Designing a minibinder against Fdx4

The target is Fdx4 from Desulfobacterales: MSYTIKDECIGCEVCKRLCPVDAIYGEKETVQKIDDALCIDCGACGKICPKGAIYDNFGVQCEIVKRSKWDRPRFNLSQCTACLSCVEICPVQCILIPDIETVEKDRLYPYLDDNKICIGCGFCELKCPVEAITMIS

The starting design is an 88-residue minibinder: NRNIRRTMRMVEEMLRIAEDDPDMLRDVRMMRRRVERKVREIIRRGDDEEGSADVMNLMRYSRRQAKMIAWKYRGTENADRILELLRQ

This is the structural model for those sequences.
């Protein structure tokens, strides 16, 4: 029961370049494969595959989603305790903390990096101990 | 519902795996609390049939929680044991 790539795959390698843990392998223009031991089940590869060749760990075909519609975290700072667990858990390290030289100590809250490296995996939401993070598209 | 029972068995086994690591144990206890809450909501709504969308979403959610914990502790024997559990 793992994410799989099936025969719709044309070997374009877009998914391989996106994978945050480098779990996708195969030769160019051949059907790619997913290393189950490395895969974190984030689903990003399924959302970007132009041929719908990726099936989730329950065998359901993943649907392409326009990159602008991918989920991003929203931080409810009134609930946030600044524990920074979301920064630690992020596989693409897209959640930052402000430079202490530029903000007051009591404002070291996490924020999403503007360069759009977030893949919408939702680990930050899953990890937050006070449920201050909601994934929104 | 056998899929709910299967999910809860996975959580209990993860608790045993995490016994020797207080940080991991705290994370797995949080996971258990969240999974149990979702199970209670499913049962309260009466949507606990094995093929229901709610049960399938519970299984996806619980697998994601387990993968996240394995990723956090990647490179350890305990994380490898969690990954092996997920293959069952």
């Amino acid at each position: 029961m793992s994410y799989t790539i099936k025969d719709e795959c044309i070997g374009c390698e877009v998914c391989k370049r996106l994978c945050p843990v480098d779990a996708i392998y195969g030769e160019k223009e051949t059907v790619q494969k997913i290393d189950d031991a490395l895969c974190i089940d984030c689903g990003a590869c399924g959302k970007i595959c132009p041929k719908g060749a990726i099936y989730d760990n329950f065998g359901v075909q993943c649907e392409i989603v326009k990159r602008s519609k991918w989920d991003r975290p929203r931080f409810n700072l009134s609930q946030c305790t600044a524990c920074l667990s979301c920064v630690e858990i992020c596989p693409v390290q897209c959640i930052l903390i402000p430079d202490i030289e530029t903000v007051e100590k009591d404002r070291l809250y996490p924020y999403l990096d503007d360069n759009k490296i977030c893949i919408g995996c939702g680990f930050c939401e899953l990890k937050c101990p006070v449920e201050a993070i909601t994934m929104i598209s | 519902n056998r899929n709910i029972r299967r999910t809860m068995r996975m959580v209990e086994e993860m608790l045993r795996i995490a016994e020797d690591d207080p940080d991991m144990l705290r994370d797995v206890r949080m996971m258990r609390r969240r999974v149990e809450r979702k199970v209670r909501e499913i049962i309260r709504r009466g949507d606990d049939e094995e093929g229901s969308a709610d049960v399938m979403n519970l299984m996806r959610y619980s697998r994601r929680q387990a993968k996240m914990i394995a990723w956090k502790y990647r490179g350890t024997e305990n994380a490898d044991r969690i990954l092996e559990l997920l293959r069952q």

The binder meets the target mainly through its second and third helices. On the target side, the site includes a helical patch made of I89, F123, L126 and K127, along with loops carrying F58, P129 and the acidic D36, D41, D56 and E131.

Every structure and binding effect here is a computational prediction, with no experimental measurement behind it. Each candidate carries one or more binder mutations and is compared with the working design, the best one so far.

1. Q: What does R87->I do in the binder's fourth helix? A: It is predicted to be helpful, and it enters the working design. R87 only grazes the target's D36 and A37, and I87 has no steady contact with the target, so the contacts do not explain the gain. Isoleucine may suit the binder's own fold better, but that is a guess.

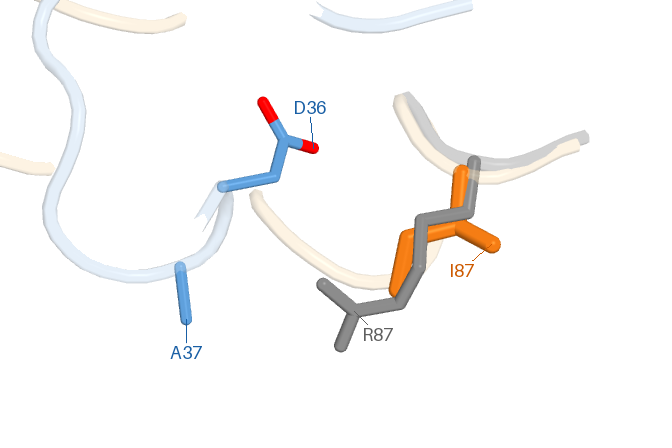
R87->I near the target's D36 and A37, with the old side chain in gray, the new one in orange and target residues in blue. These views use one predicted model apiece and draw its polar contacts as dashes; the text follows the consensus of the predictions, so the two can differ.

2. Q: How does M59->Q fare in the third helix? A: It is predicted to be very damaging and is dropped. M59 lies against the target's F58, whereas the mutant cannot be placed on the target with confidence. Glutamine is close to methionine in length but ends in a polar amide, which suggests that this aromatic ring needs a nonpolar partner.

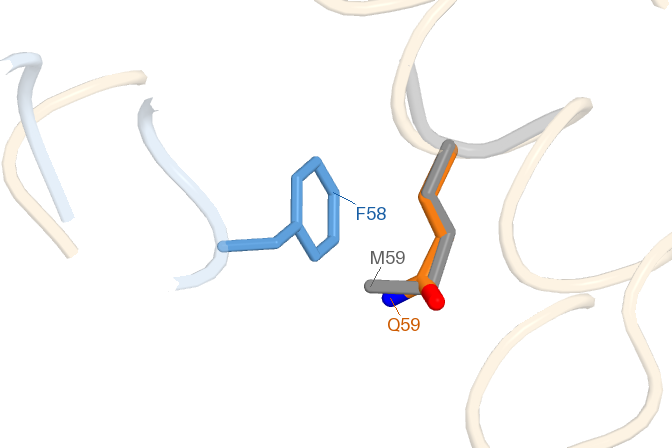
M59->Q by the target's F58, with the candidate laid onto the earlier design's pose.

3. Q: What about M30->I in the second helix? A: The mutation is predicted to be harmless, with no gain either, so M30 stays. Methionine rests on the target's P129, while the shorter, branched isoleucine makes no lasting contact. That touch on the proline appears to contribute little.

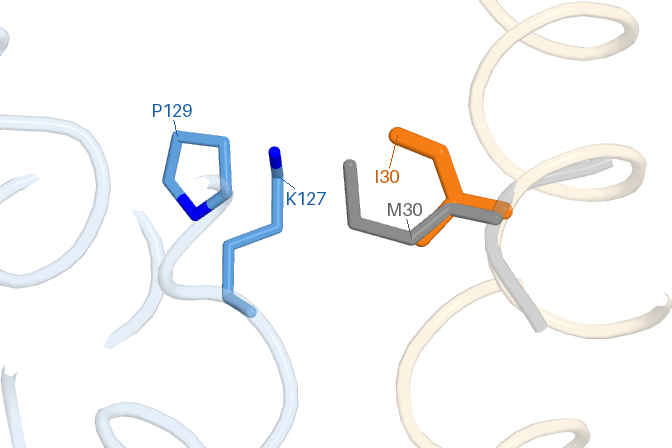
M30->I beside the target's K127 and P129.

4. Q: What follows from Q65->F in the third helix? A: Predicted affinity is much higher, and F65 joins the working design. Both side chains touch the target's L126, but a phenyl ring plausibly covers a leucine better than a polar amide can. Elsewhere, the binder's M30 now reaches the target's K127 and the binder's R34 leans on the target's E131, so the second helix may also sit more snugly.

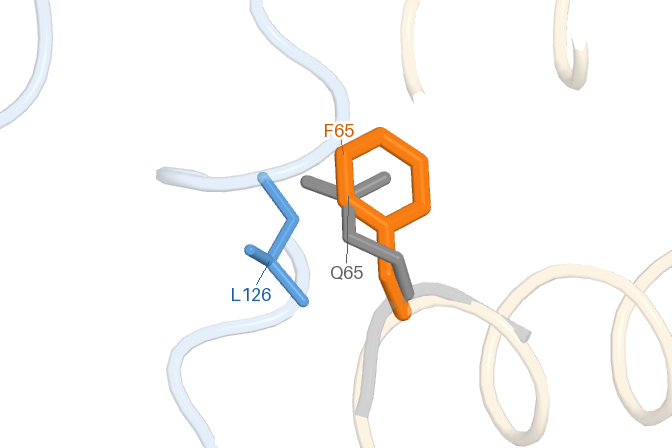
Q65->F next to the target's L126.

5. Q: How do R37->M, R60->K and M68->K perform together? A: They are strongly disfavored by the calculation and are discarded. In the working design, R37 forms a salt bridge with the target's E131, R60 pairs with its D56 and lies on its F58, and M68 nestles among its I89, F123, L126 and K127. The candidate has no reliable pose. Putting a positive charge into a greasy patch beside a target lysine is a likely problem, though the effects cannot be separated.

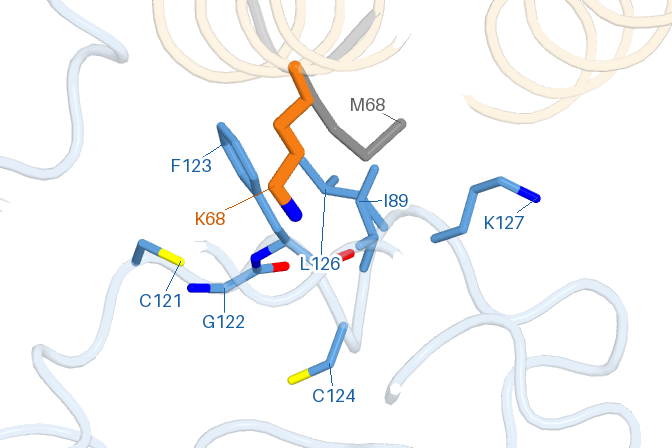
M68->K among the target's I89, C121, G122, F123, C124, L126 and K127, with the candidate laid onto the earlier design's pose.

6. Q: What happens with F65->W? A: It is predicted to be tolerated, without improving on F65, which stays. Tryptophan also sits against the target's L126. The binder's M30 loses touch with the target's K127, and the binder's R64 gives up a hydrogen bond to the backbone of the target's D41. Either aromatic side chain seems to serve here.

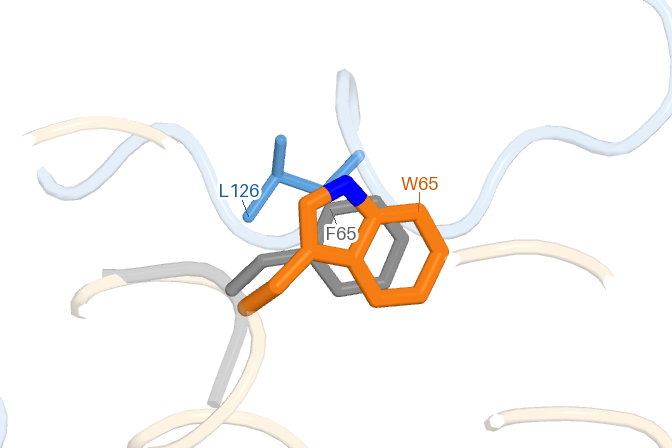
F65->W alongside the target's L126.

7. Q: Does L83->A in the fourth helix change anything? A: Predicted affinity is about the same, and the working design keeps L83. Leucine rests against the target's A37, which the much smaller alanine only brushes. This peripheral packing looks dispensable.

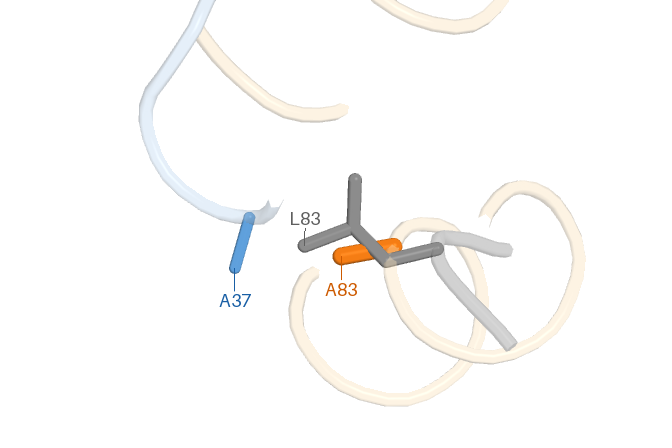
L83->A near the target's A37.

8. Q: What is the effect of R34->K in the second helix? A: The calculation finds little difference, so R34 remains. Like arginine, lysine hydrogen-bonds to the backbone of the target's L126 and C128 and lies along its E131. The salt bridge to E131 disappears, as does the contact between the binder's W71 and the target's F123. Keeping a positively charged donor on those backbone oxygens may be what counts.

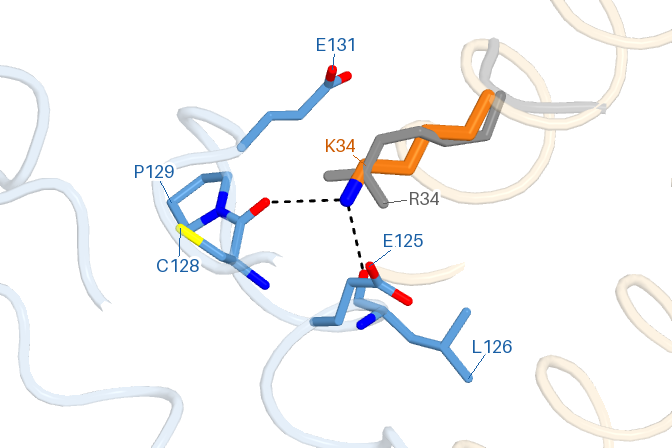
R34->K with the target's E125, L126, C128, P129 and E131.

9. Q: What comes of combining Y61->F, F65->W and M68->L? A: The combination is predicted to diminish binding and is set aside. Positions 61 and 65 still touch the target's L126, and L68 has the same partners as M68. Nearby, the binder's R64 leaves L126 for new contacts with the target's I40 and D41, while the binder's K72 stops packing against the target's K127. Since W65 is tolerated alone, suspicion falls on the other two mutations or on the combination, perhaps through a poorer fit.

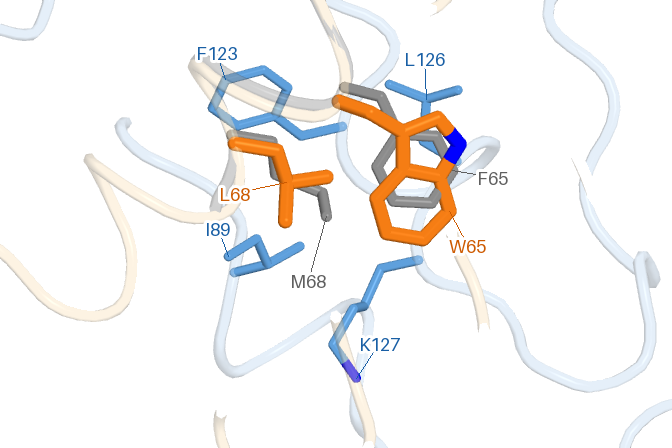
M68->L and F65->W against the target's I89, F123, L126 and K127.

10. Q: How does R63->H fare in the third helix? A: It is predicted to be harmless but no better, and is not kept. R63 forms salt bridges with the target's D36 and D41, packs against its D41 and N57, and hydrogen-bonds to its M1 backbone. Histidine instead hydrogen-bonds to D41 and N57, and the binder's K67 stops packing on the target's C39. Polar contacts can apparently stand in for the charge pairs.

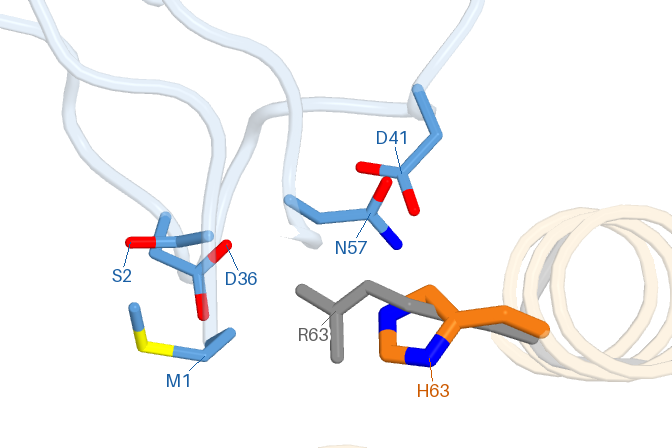
R63->H among the target's M1, S2, D36, D41 and N57.

11. Q: What do R37->Y, M59->V and R63->P do as a set? A: Predicted affinity is far lower, and none is carried forward. No dependable pose emerges. The mutations remove the side chains that pair with the target's E131, cover its F58 and engage its D36 and D41. Proline tends to break helices and valine has less reach than methionine, so there are several plausible causes, none of them isolated.

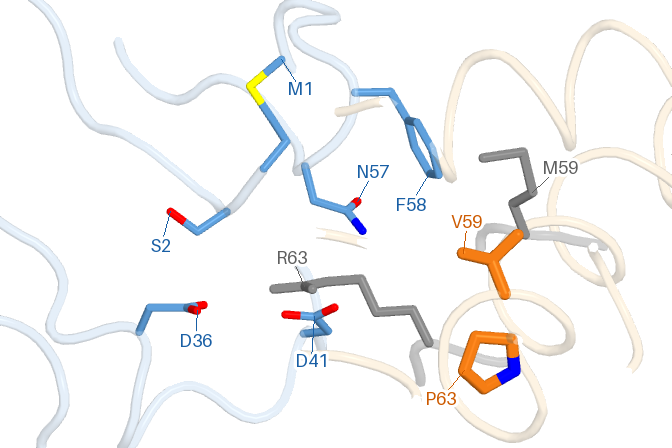
R63->P and M59->V near the target's M1, S2, D36, D41, N57 and F58, with the candidate laid onto the earlier design's pose.

12. Q: And L83->Q? A: This mutation is predicted to be tolerated, with no advantage, so L83 stays. Glutamine trades leucine's packing on the target's A37 for a hydrogen bond to that residue's backbone. Together with the alanine result, this suggests a permissive position.

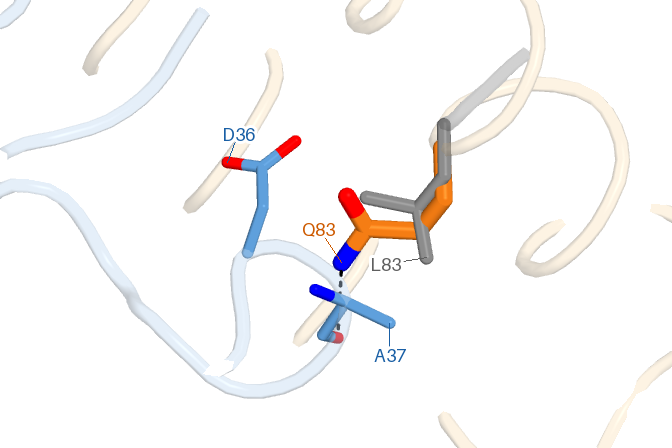
L83->Q beside the target's D36 and A37.

13. Q: What results from R63->K, R64->L and K67->H together? A: Predicted binding barely moves, and the working design is unchanged. K63 keeps its contacts with the target's M1 and N57 but forms no salt bridges. H67 still touches the target's I40 and D41, without lysine's salt bridge to D36 or its backbone hydrogen bonds to D36 and C39. L64 swaps a backbone hydrogen bond to the target's D41 for packing on D41 and F123, while staying on L126. The added packing may offset the polar losses.

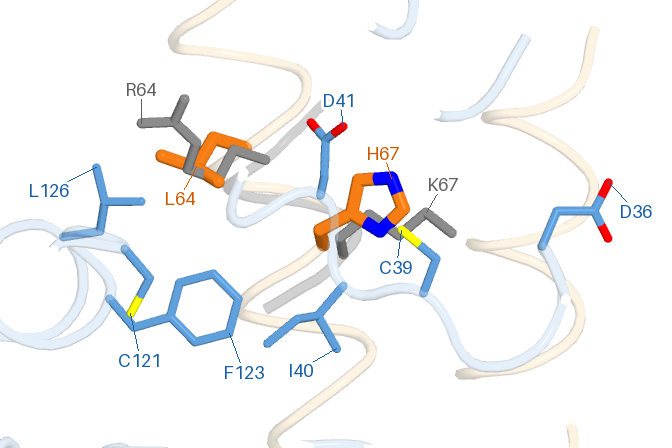
K67->H and R64->L with the target's D36, C39, I40, D41, C121, F123 and L126.

14. Q: How does the trio R64->K, W71->Y and K72->Q perform? A: It is predicted to be advantageous, and all three enter the working design. K64 hydrogen-bonds to the backbone of the target's C121 rather than D41, and touches F123 as well as L126. Y71 keeps tryptophan's contacts with the target's V21, I40, P91 and F123, but not I89. Q72 stays on I89 and hydrogen-bonds to the target's K127, where K72 puts two positive charges close together. Relieving that repulsion is an appealing explanation, but the credit belongs to the set.

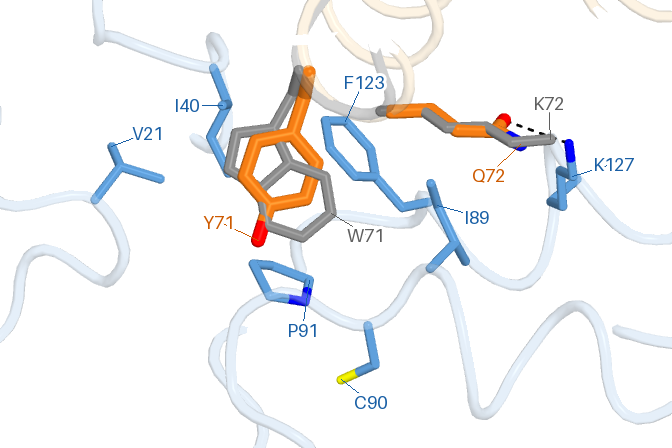
W71->Y and K72->Q near the target's V21, I40, I89, C90, P91, F123 and K127.

15. Q: What does M68->Y do on its own? A: It is predicted to be harmful, so M68 is retained. Tyrosine touches the same target residues: I89, F123, L126 and K127. Around it, the binder's Y71 gains contact with I89, but the binder's M30 loses K127 and its K64 loses F123. A rigid ring may fit this patch less well than a slender, flexible methionine.

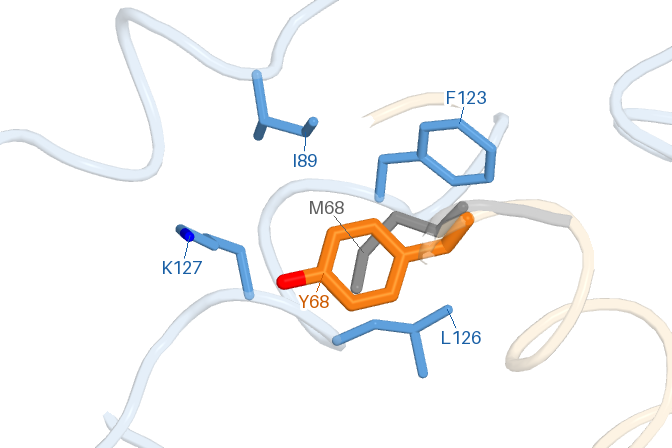
M68->Y amid the target's I89, F123, L126 and K127.

16. Q: What is the outcome of F65->L, K67->R and L83->K? A: The calculation disfavors them, and they are left behind. L65 still meets the target's L126, R67 keeps lysine's contacts and adds a salt bridge to the target's D41, and K83 hydrogen-bonds to the target's A37 backbone, which L83 only skims. The binder's M30 slips off the target's K127. Losing the ring at 65 may outweigh the new polar contacts, although that mutation is not tested alone.

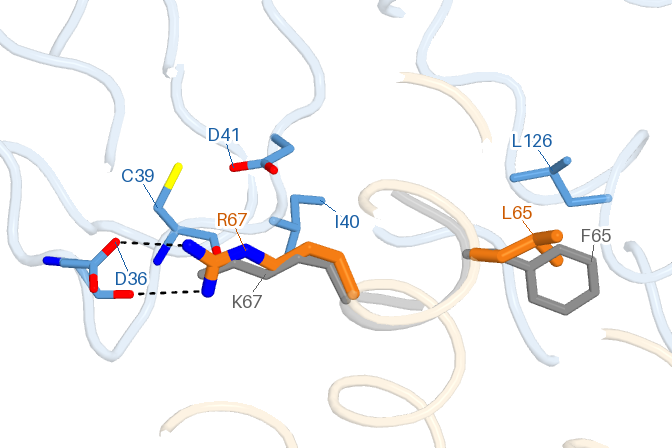
K67->R and F65->L by the target's D36, C39, I40, D41 and L126.

17. Q: What about D27->E in the second helix? A: Predicted affinity is essentially level, and D27 stays. Both acids form a salt bridge with the target's K127, and the longer glutamate also packs against it. Either length seems adequate for the charge pair.

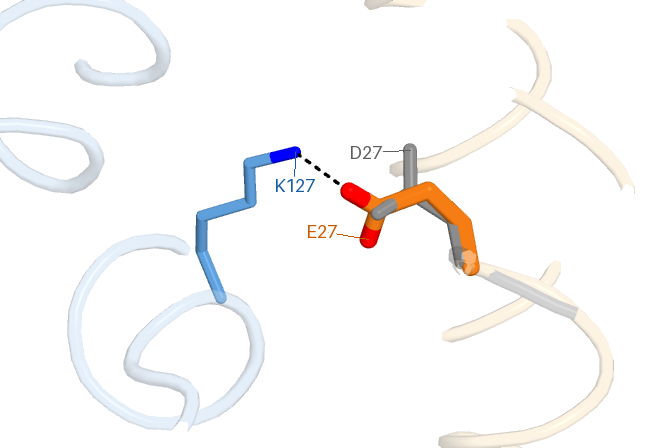
D27->E facing the target's K127.

The best design overall is candidate 14, which carries R64->K, Q65->F, W71->Y, K72->Q and R87->I. Its predicted affinity is much higher than that of the starting design, and its interface is modelled with confidence.

The final sequence is: NRNIRRTMRMVEEMLRIAEDDPDMLRDVRMMRRRVERKVREIIRRGDDEEGSADVMNLMRYSRKFAKMIAYQYRGTENADRILELLIQ

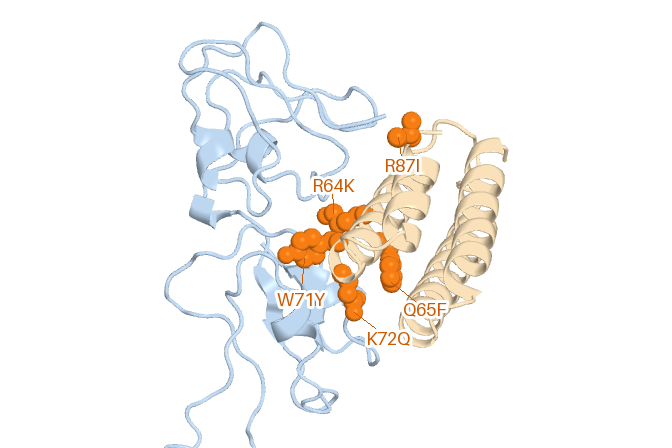
The whole final complex, with the target in pale blue, the binder in pale orange and side chains that differ from the start as orange spheres.

So what does Fdx4 want from a binder? The predictions favor a third helix that covers the target's exposed nonpolar residues. That means an aromatic side chain at binder position 65 against the target's L126, methionine at 59 against its F58, and methionine at 68 among its I89, F123, L126 and K127. The binder's K64, Y71 and Q72 are favored as a group, with an uncharged hydrogen-bonding side chain facing the target's K127.

Around that core, the modelled interface is polar and more forgiving. It takes either acid at binder position 27, arginine or lysine at 34, and basic or hydrogen-bonding residues at 63 and 67 facing the target's D36 and D41. The binder's R37 and R60 pair with the target's E131 and D56, though neither is tested alone. Positions 30 and 83 show some latitude, and isoleucine is favored over arginine at 87 for reasons the contacts leave open.

The calculations argue against glutamine at binder position 59 and tyrosine at 68. Lysine or leucine at 68, proline at 63 and leucine at 65 also deserve caution, though each appears only within a disfavored combination.